A binder for this site on a response regulatory domain-containing protein from Azospirillum faces mixed chemistry: a largely nonpolar strand with a polar backbone, bordered by proline-bearing loops and by helices carrying both aliphatic and charged side chains. All structures here are computed, and every statement about binding is a prediction from the modelled interface, not a measurement.

Target sequence: MINSQHFRILIVEDDALVQLALAETCEAVGYSVTCTHNGHDGLRAFAAAPFDVVVTDLNMPECDGRRMIRELRDKWPRLPIVVVTADPPVGGVRDLKGDAPGVTVLLHKPMHANALLMALRAIFETKDIP

Starting nanobody, numbered sequentially and not by an antibody scheme: QVQLVESGGGLVQAGGSLRLACIASGRTDEIYTMAWFRQAPGKEREFVAAINRSGGSTYYGESVKGRFTISRDNAKNTVYLQMNRLKPEDTAVYFCAASSIIVIDGVHPEDYDFWGQGTQVTVSS

Modelled complex:
Amino acid sequence: MINSQHFRILIVEDDALVQLALAETCEAVGYSVTCTHNGHDGLRAFAAAPFDVVVTDLNMPECDGRRMIRELRDKWPRLPIVVVTADPPVGGVRDLKGDAPGVTVLLHKPMHANALLMALRAIFETKDIP
Amino acid sequence: QVQLVESGGGLVQAGGSLRLACIASGRTDEIYTMAWFRQAPGKEREFVAAINRSGGSTYYGESVKGRFTISRDNAKNTVYLQMNRLKPEDTAVYFCAASSIIVIDGVHPEDYDFWGQGTQVTVSS
Repeated sequence: MINSQHFRILIVEDDALVQLALAETCEAVGYSVTCTHNGHDGLRAFAAAPFDVVVTDLNMPECDGRRMIRELRDKWPRLPIVVVTADPPVGGVRDLKGDAPGVTVLLHKPMHANALLMALRAIFETKDIP
Repeated sequence: QVQLVESGGGLVQAGGSLRLACIASGRTDEIYTMAWFRQAPGKEREFVAAINRSGGSTYYGESVKGRFTISRDNAKNTVYLQMNRLKPEDTAVYFCAASSIIVIDGVHPEDYDFWGQGTQVTVSS
């Protein structure tokens, strides 16, 4: 029996209301969600337990999302990452993705309520490709 | 390293149809989203249509919705733009674009890593 509720999502978002909205969206469709408020705590959470995808803002205090992505991709180069941003990256999409083979999804703020779910569905469809 | 080559442009009378093709080569396994943009002289590049790798999600600019259809043939590494009921205001250089990331909505040119050289479409009245 295959249980899609075993997909584990790490949400890294410093705004408590945005974080809650993202988490509730994911939990409504059966995903397991862990939330942190900054990149440093996101890195610690990932080191302590495995996750199938990271959903992160770029502009956060302490350890911004760009640094967190680079550190995660250095250790887990195939980790799927969903980036949610109001400000496009200065170096374009290549600066954000680098040379890592993992799937990157970019969501521009403001976004539709279901945009995160579309992003996650796209990632999980890619994992099913042989 | 991905290369994109557009074809199918030309001169057509208003109300007519054209089909553009964009053939991708190189590291095509890195391509997740493909799109068409267009640029008329003196104007900014305008989003036309986008399609994801699986072909399930498509998105269209408001000015072309209902008239243009984007599709892809993964076996040929080719994306198509079927343009129907063409108008003089559709006259532009049409660019194929591709992204190494999955792009939801697809309207922002900065989300695309790779660009073709463009193909001219001219719609006469």

The starting interface is built from CDR3. Binder Ile102 forms backbone hydrogen bonds with target Thr104 and Leu106, while binder Ile101 and Ile104 lie against that strand and its flanking helices. Binder His108 and Asp111 both meet the target's own His108. Each mutant is compared with the reference, the best design up to that point.

Ile102Asn+His108Phe is predicted to bind much more weakly. In the reference, Ile102 rests on target Val103 and Val105, a nonpolar surface that would probably suit an amide poorly. The mutant cannot be placed reliably, however, and the two mutations cannot be separated.

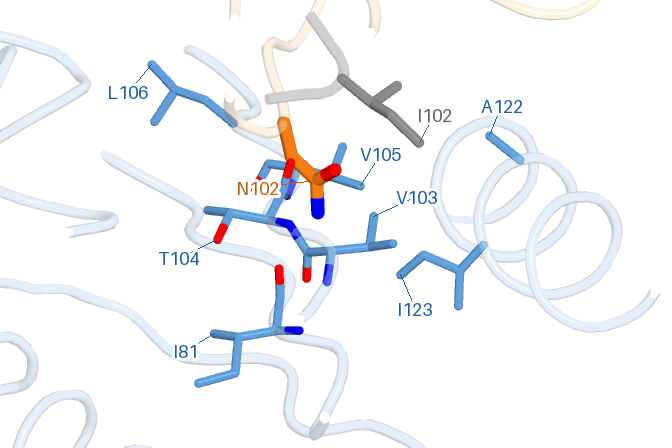
Ile102Asn is overlaid on the earlier pose near target Val103, Thr104 and Val105, with the old side chain gray, the new one orange and target residues blue. Here and below, any dashes link polar atoms that lie close in one sampled model; the discussion ignores those that don't recur across predictions.

Ser54Val+His108Tyr is predicted to boost binding and becomes the reference. In CDR2, Ser54 has no steady partner, whereas Val54 reaches target Glu125. Tyr108 keeps the contact with target His108 and adds target Pro88, and binder Ile104 gains a backbone hydrogen bond to target Leu106. Either mutation could account for the gain.

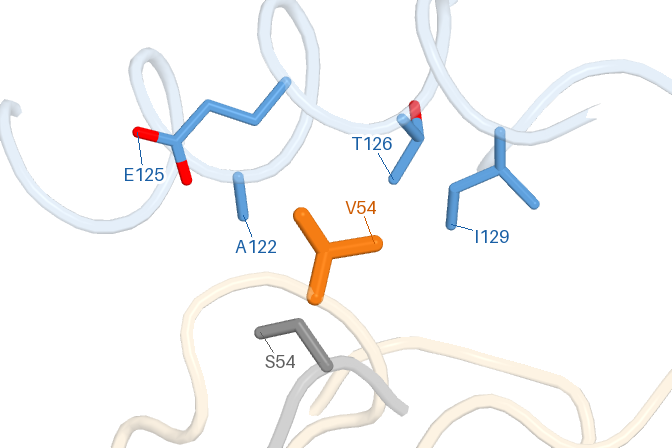
Ser54Val is shown with target Ala122, Glu125, Thr126 and Ile129.

Ile104Ser+Tyr108Glu comes out far behind in the prediction, with no dependable bound structure. In the reference, Ile104 sits among target Val105, Leu107, Ala115 and Ala119, and Tyr108 covers target Pro88 and His108. Both mutations trade bulky packing groups for smaller, more polar ones, so both may contribute.

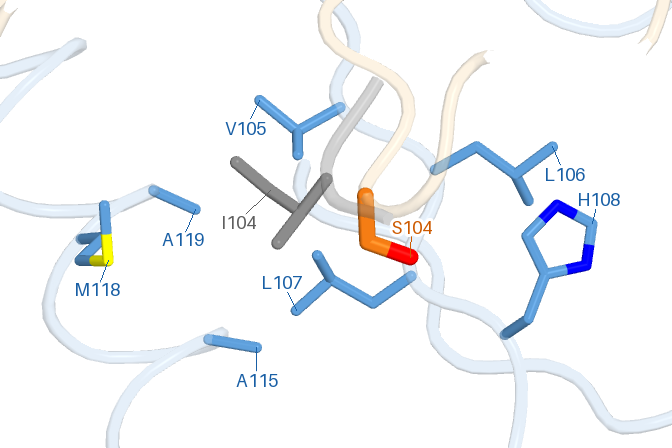
Ile104Ser is shown among target Val105, Leu107, Ala115 and Ala119.

Ile102Pro+Glu110Leu is predicted to be severely damaging, and its placement is uncertain. Proline lacks a backbone NH and so probably disrupts the pairing of Ile102 with target Thr104 and Leu106. The effect of replacing Glu110, which lies against target Pro88, is unresolved.

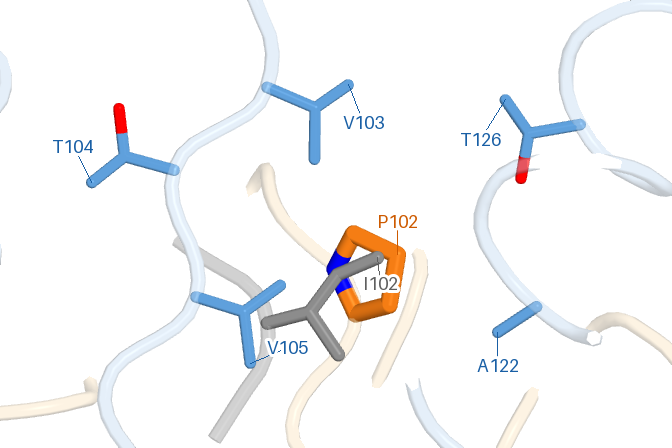
Ile102Pro is shown beside target Val103, Thr104 and Val105.

Val54His+Ile104Ser is predicted to diminish binding sharply. Position 54 exchanges target Glu125 for Thr126. Ser104 only grazes target Leu106 and Leu107, giving up the isoleucine's nonpolar contacts and backbone hydrogen bond. That loss is the likelier cause, although it is not isolated.

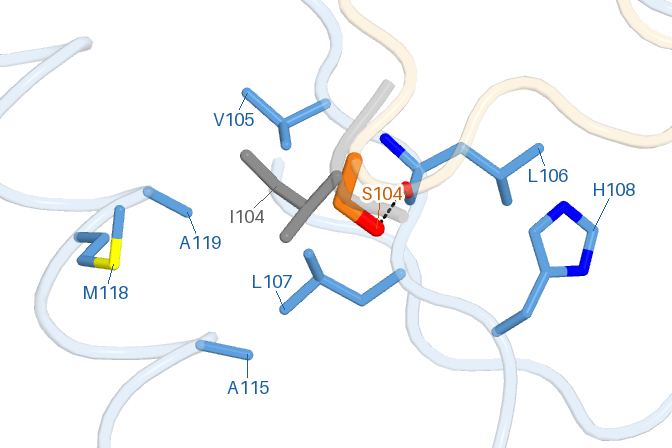
Ile104Ser is shown with target Leu106, Leu107 and Ala119.

Gly55Leu is predicted to bind more tightly and is carried forward. Glycine merely brushes target Glu125, while leucine lies across target Met118 and Ala122. Covering this nonpolar helix face apparently outweighs the contacts that binder Tyr32 and Ile102 lose with target Val103.

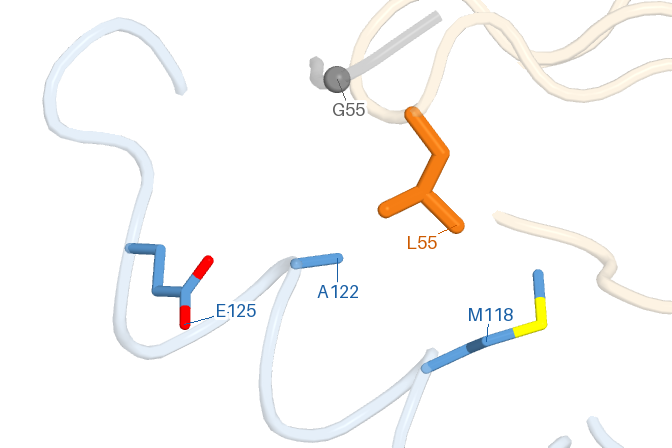
Gly55Leu is shown against target Met118, Ala122 and Glu125.

Ser100Thr+Ile101Tyr is predicted to bind far more weakly. Thr100 meets target Lys97 as serine does. Tyr101 retains target Val93, Thr104 and Leu106 but trades Lys97 for Arg94. Other CDR3 contacts rearrange, with binder Glu110 leaving target Pro88 and binder Asp113 leaving target Val93, which suggests that the ring may be too large here.

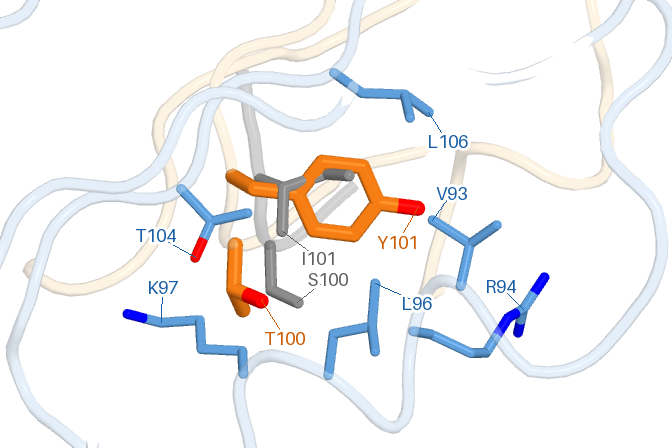
Ser100Thr+Ile101Tyr is shown near target Val93, Arg94, Lys97 and Leu106.

Ile102Thr+Tyr108Arg comes out far behind in the prediction. Thr102 preserves the backbone pairing and the contact with target Val105 but loses target Ala122. Arg108 leaves target Pro88 and hydrogen-bonds to target His108 and the Ala86 backbone. The new polar bonds seem not to repay the lost packing.

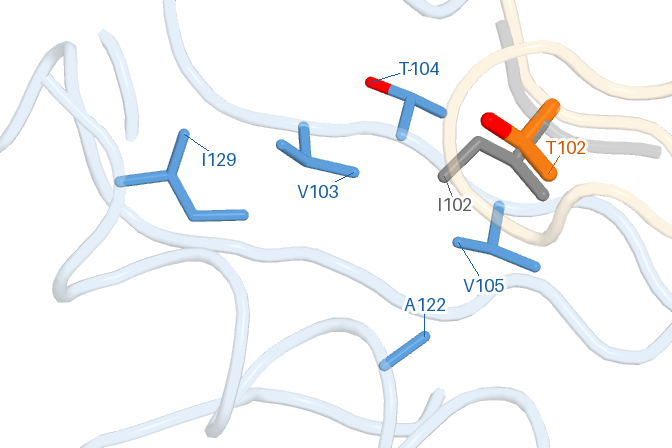
Ile102Thr is shown with target Val103, Val105 and Ala122.

Tyr108Arg alone is predicted to diminish binding. Arginine still touches target His108 but not Pro88, against which a flat ring plausibly fits better. The drop is smaller than for the preceding pair, implying that Ile102Thr carries a cost of its own there.

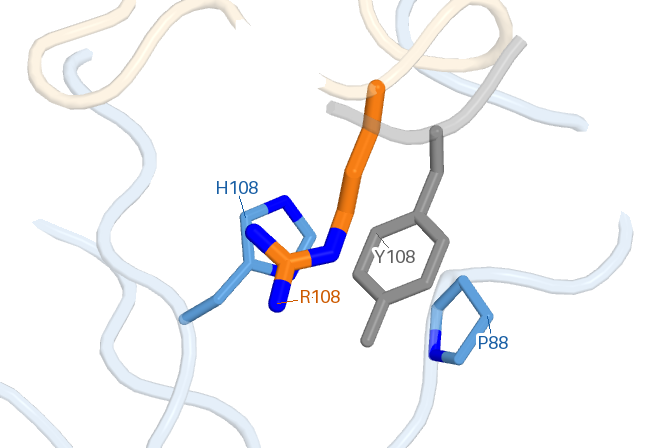
Tyr108Arg is shown beside target Pro88 and His108.

Leu55Ile+Glu110Phe is predicted to be tolerated, with no clear change, and the reference stands. Ile55 keeps target Met118 and Ala122. Phe110 touches target Pro88 and Pro89, as glutamate does, and adds target His108. Binder Tyr108 meanwhile loses target Pro88, so one ring may simply take over surface from the other.

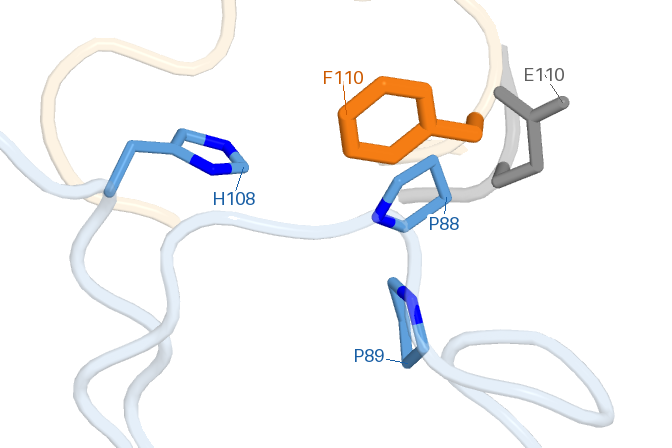
Glu110Phe is shown with target Pro88, Pro89 and His108.

Asp111Gly is predicted to be damaging. The aspartate both rests on and hydrogen-bonds to target His108, whereas glycine only skims target Pro89, Val93 and Leu106. Removing the histidine's polar partner is the probable cost, perhaps along with a looser loop.

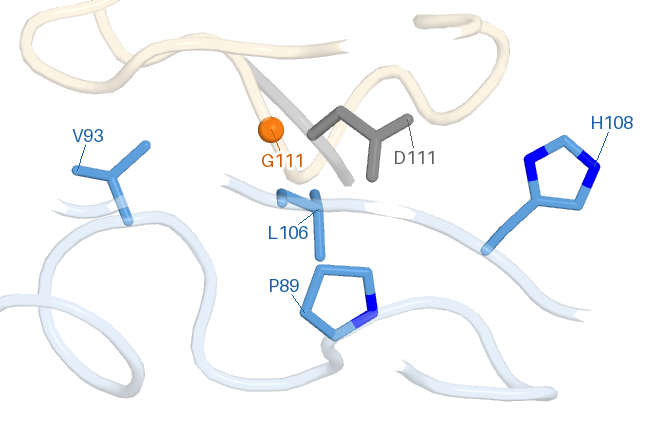
Asp111Gly is shown near target Pro89, Val93, Leu106 and His108.

Ile101Val comes out about level in the prediction and is not retained. The shorter side chain no longer reaches target Leu106 but holds target Val93, Lys97 and Thr104. A compact, branched aliphatic group therefore appears sufficient.

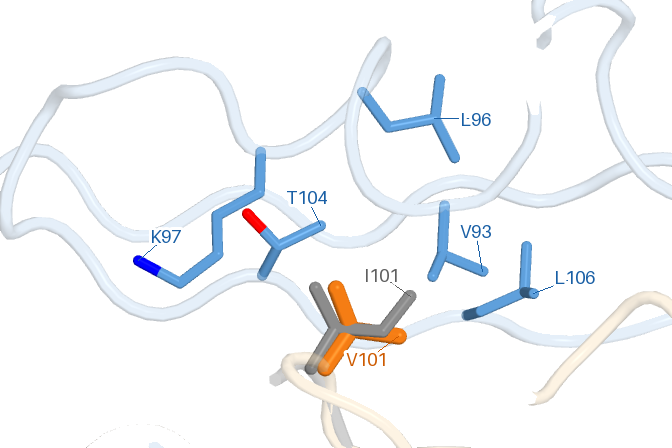
Ile101Val is shown among target Val93, Lys97, Thr104 and Leu106.

Tyr108Glu alone is predicted to bind more weakly. Glutamate loses target Pro88 and scarcely reaches target His108. Since both charges fare worse than tyrosine, the ring's packing probably matters more than charge. The milder decline than with Ile104Ser+Tyr108Glu also implicates Ser104, although the references differ.

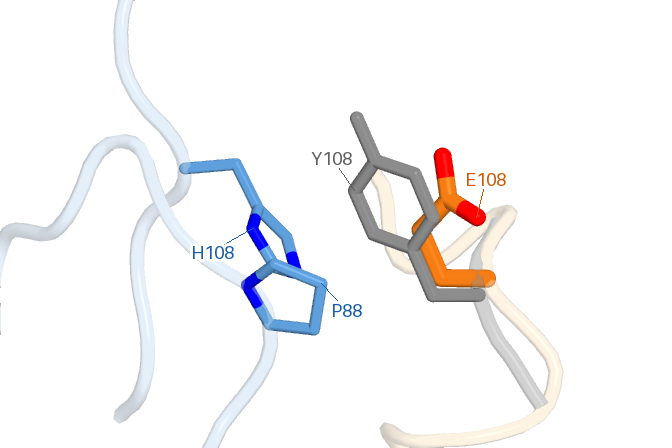
Tyr108Glu is shown next to target Pro88 and His108.

Ser100Arg+Asp113Asn comes out behind in the prediction. Where serine rests on target Lys97, arginine brings a like charge close to it, despite hydrogen-bonding to the backbone of target Gly98. Asn113 retains little of the aspartate's contact with target Val93. Repulsion, lost packing or both could be responsible.

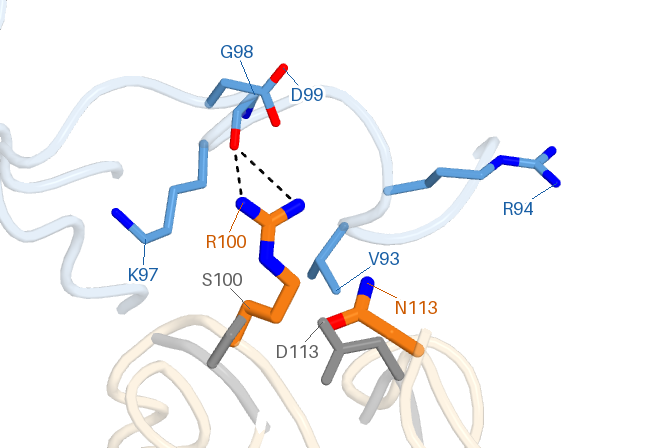
Ser100Arg+Asp113Asn is shown with target Val93, Lys97 and Gly98.

Ile101Glu is predicted to diminish binding greatly, and no trustworthy complex emerges. Isoleucine occupies the space among target Val93, Lys97, Thr104 and Leu106. Burying a carboxylate there probably costs more in lost hydration than the nearby lysine can return.

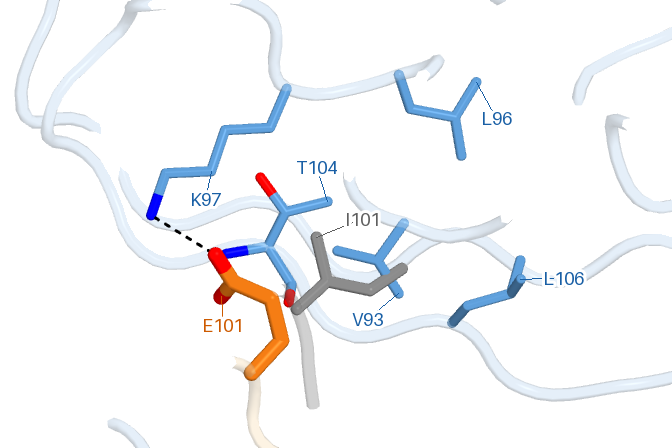
Ile101Glu is shown amid target Val93, Leu96, Lys97 and Leu106.

Leu55Ile+Val103Met is predicted to be damaging. Ile55 keeps target Ala122 but loses Met118, and binder Met103 touches target Leu106 as valine does. Binder Ile104, however, loses its backbone hydrogen bond to that leucine. Methionine may disturb the strand pairing, since Leu55Ile is tolerated in another combination, but neither mutation is tested alone.

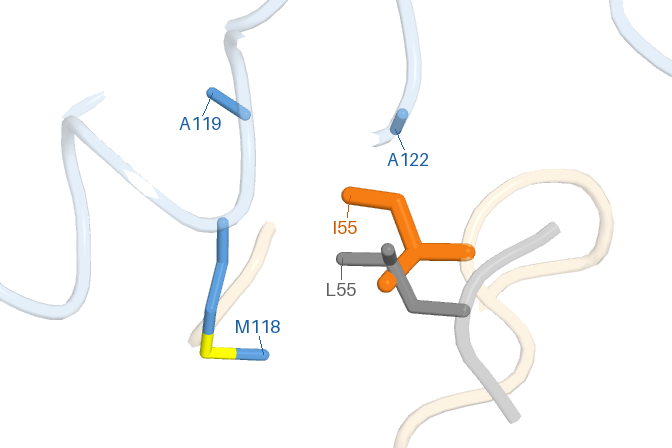
Leu55Ile is shown against target Met118, Ala119 and Ala122.

Asn52Leu+Tyr112Arg is predicted to be advantageous and becomes the reference. Asn52 has no stable contact and Leu52 only grazes target Met118, while position 112 brushes target Val93 before and after. These contacts do not explain the gain. It may be indirect, as binder Tyr32, Leu55 and Ser57 newly meet target Thr126, Glu125 and Met118, respectively.

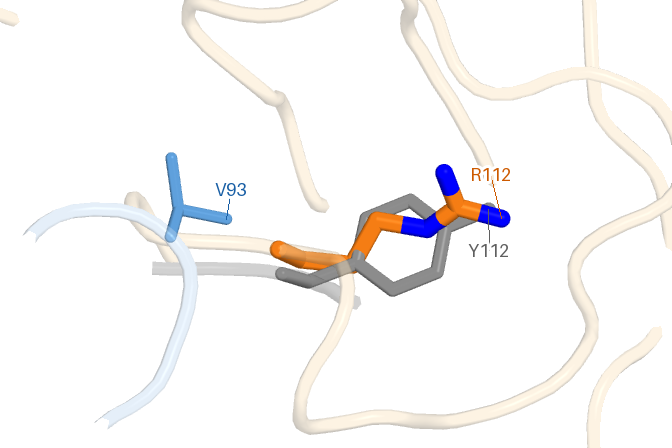
Tyr112Arg is shown near target Val93.

The best design overall carries Asn52Leu+Ser54Val+Gly55Leu+His108Tyr+Tyr112Arg. It is predicted to bind much more tightly than the starting nanobody, and its interface is modelled with confidence.

Final sequence: QVQLVESGGGLVQAGGSLRLACIASGRTDEIYTMAWFRQAPGKEREFVAAILRVLGSTYYGESVKGRFTISRDNAKNTVYLQMNRLKPEDTAVYFCAASSIIVIDGVYPEDRDFWGQGTQVTVSS

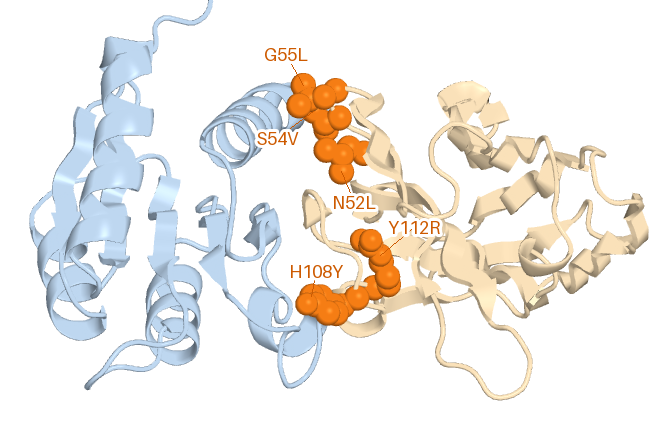
The final complex is shown with the target pale blue, the binder pale orange and the side chains that differ from the start as orange spheres.

The predictions favor a binder whose CDR3 backbone pairs with target Thr104 and Leu106 and carries aliphatic side chains: isoleucine or valine at 101, and isoleucine at 102 and 104, although the evidence for those two comes from double mutants. Around target Pro88 and His108, they favor tyrosine at binder position 108 and a hydrogen-bonding aspartate at 111. They also favor extending CDR2 over the target helix from Met118 to Thr126, most clearly with leucine at 55. Binder Val54, Leu52 and Arg112 are supported only as members of pairs.

On the same predictions, the binder changes to avoid are a carboxylate at 101, a charged residue at 108 and loss of the side chain at 111. Paired mutations further argue against polar residues at 102 or 104, proline at 102, a large ring at 101, methionine at 103, and a positive charge at 100 beside target Lys97.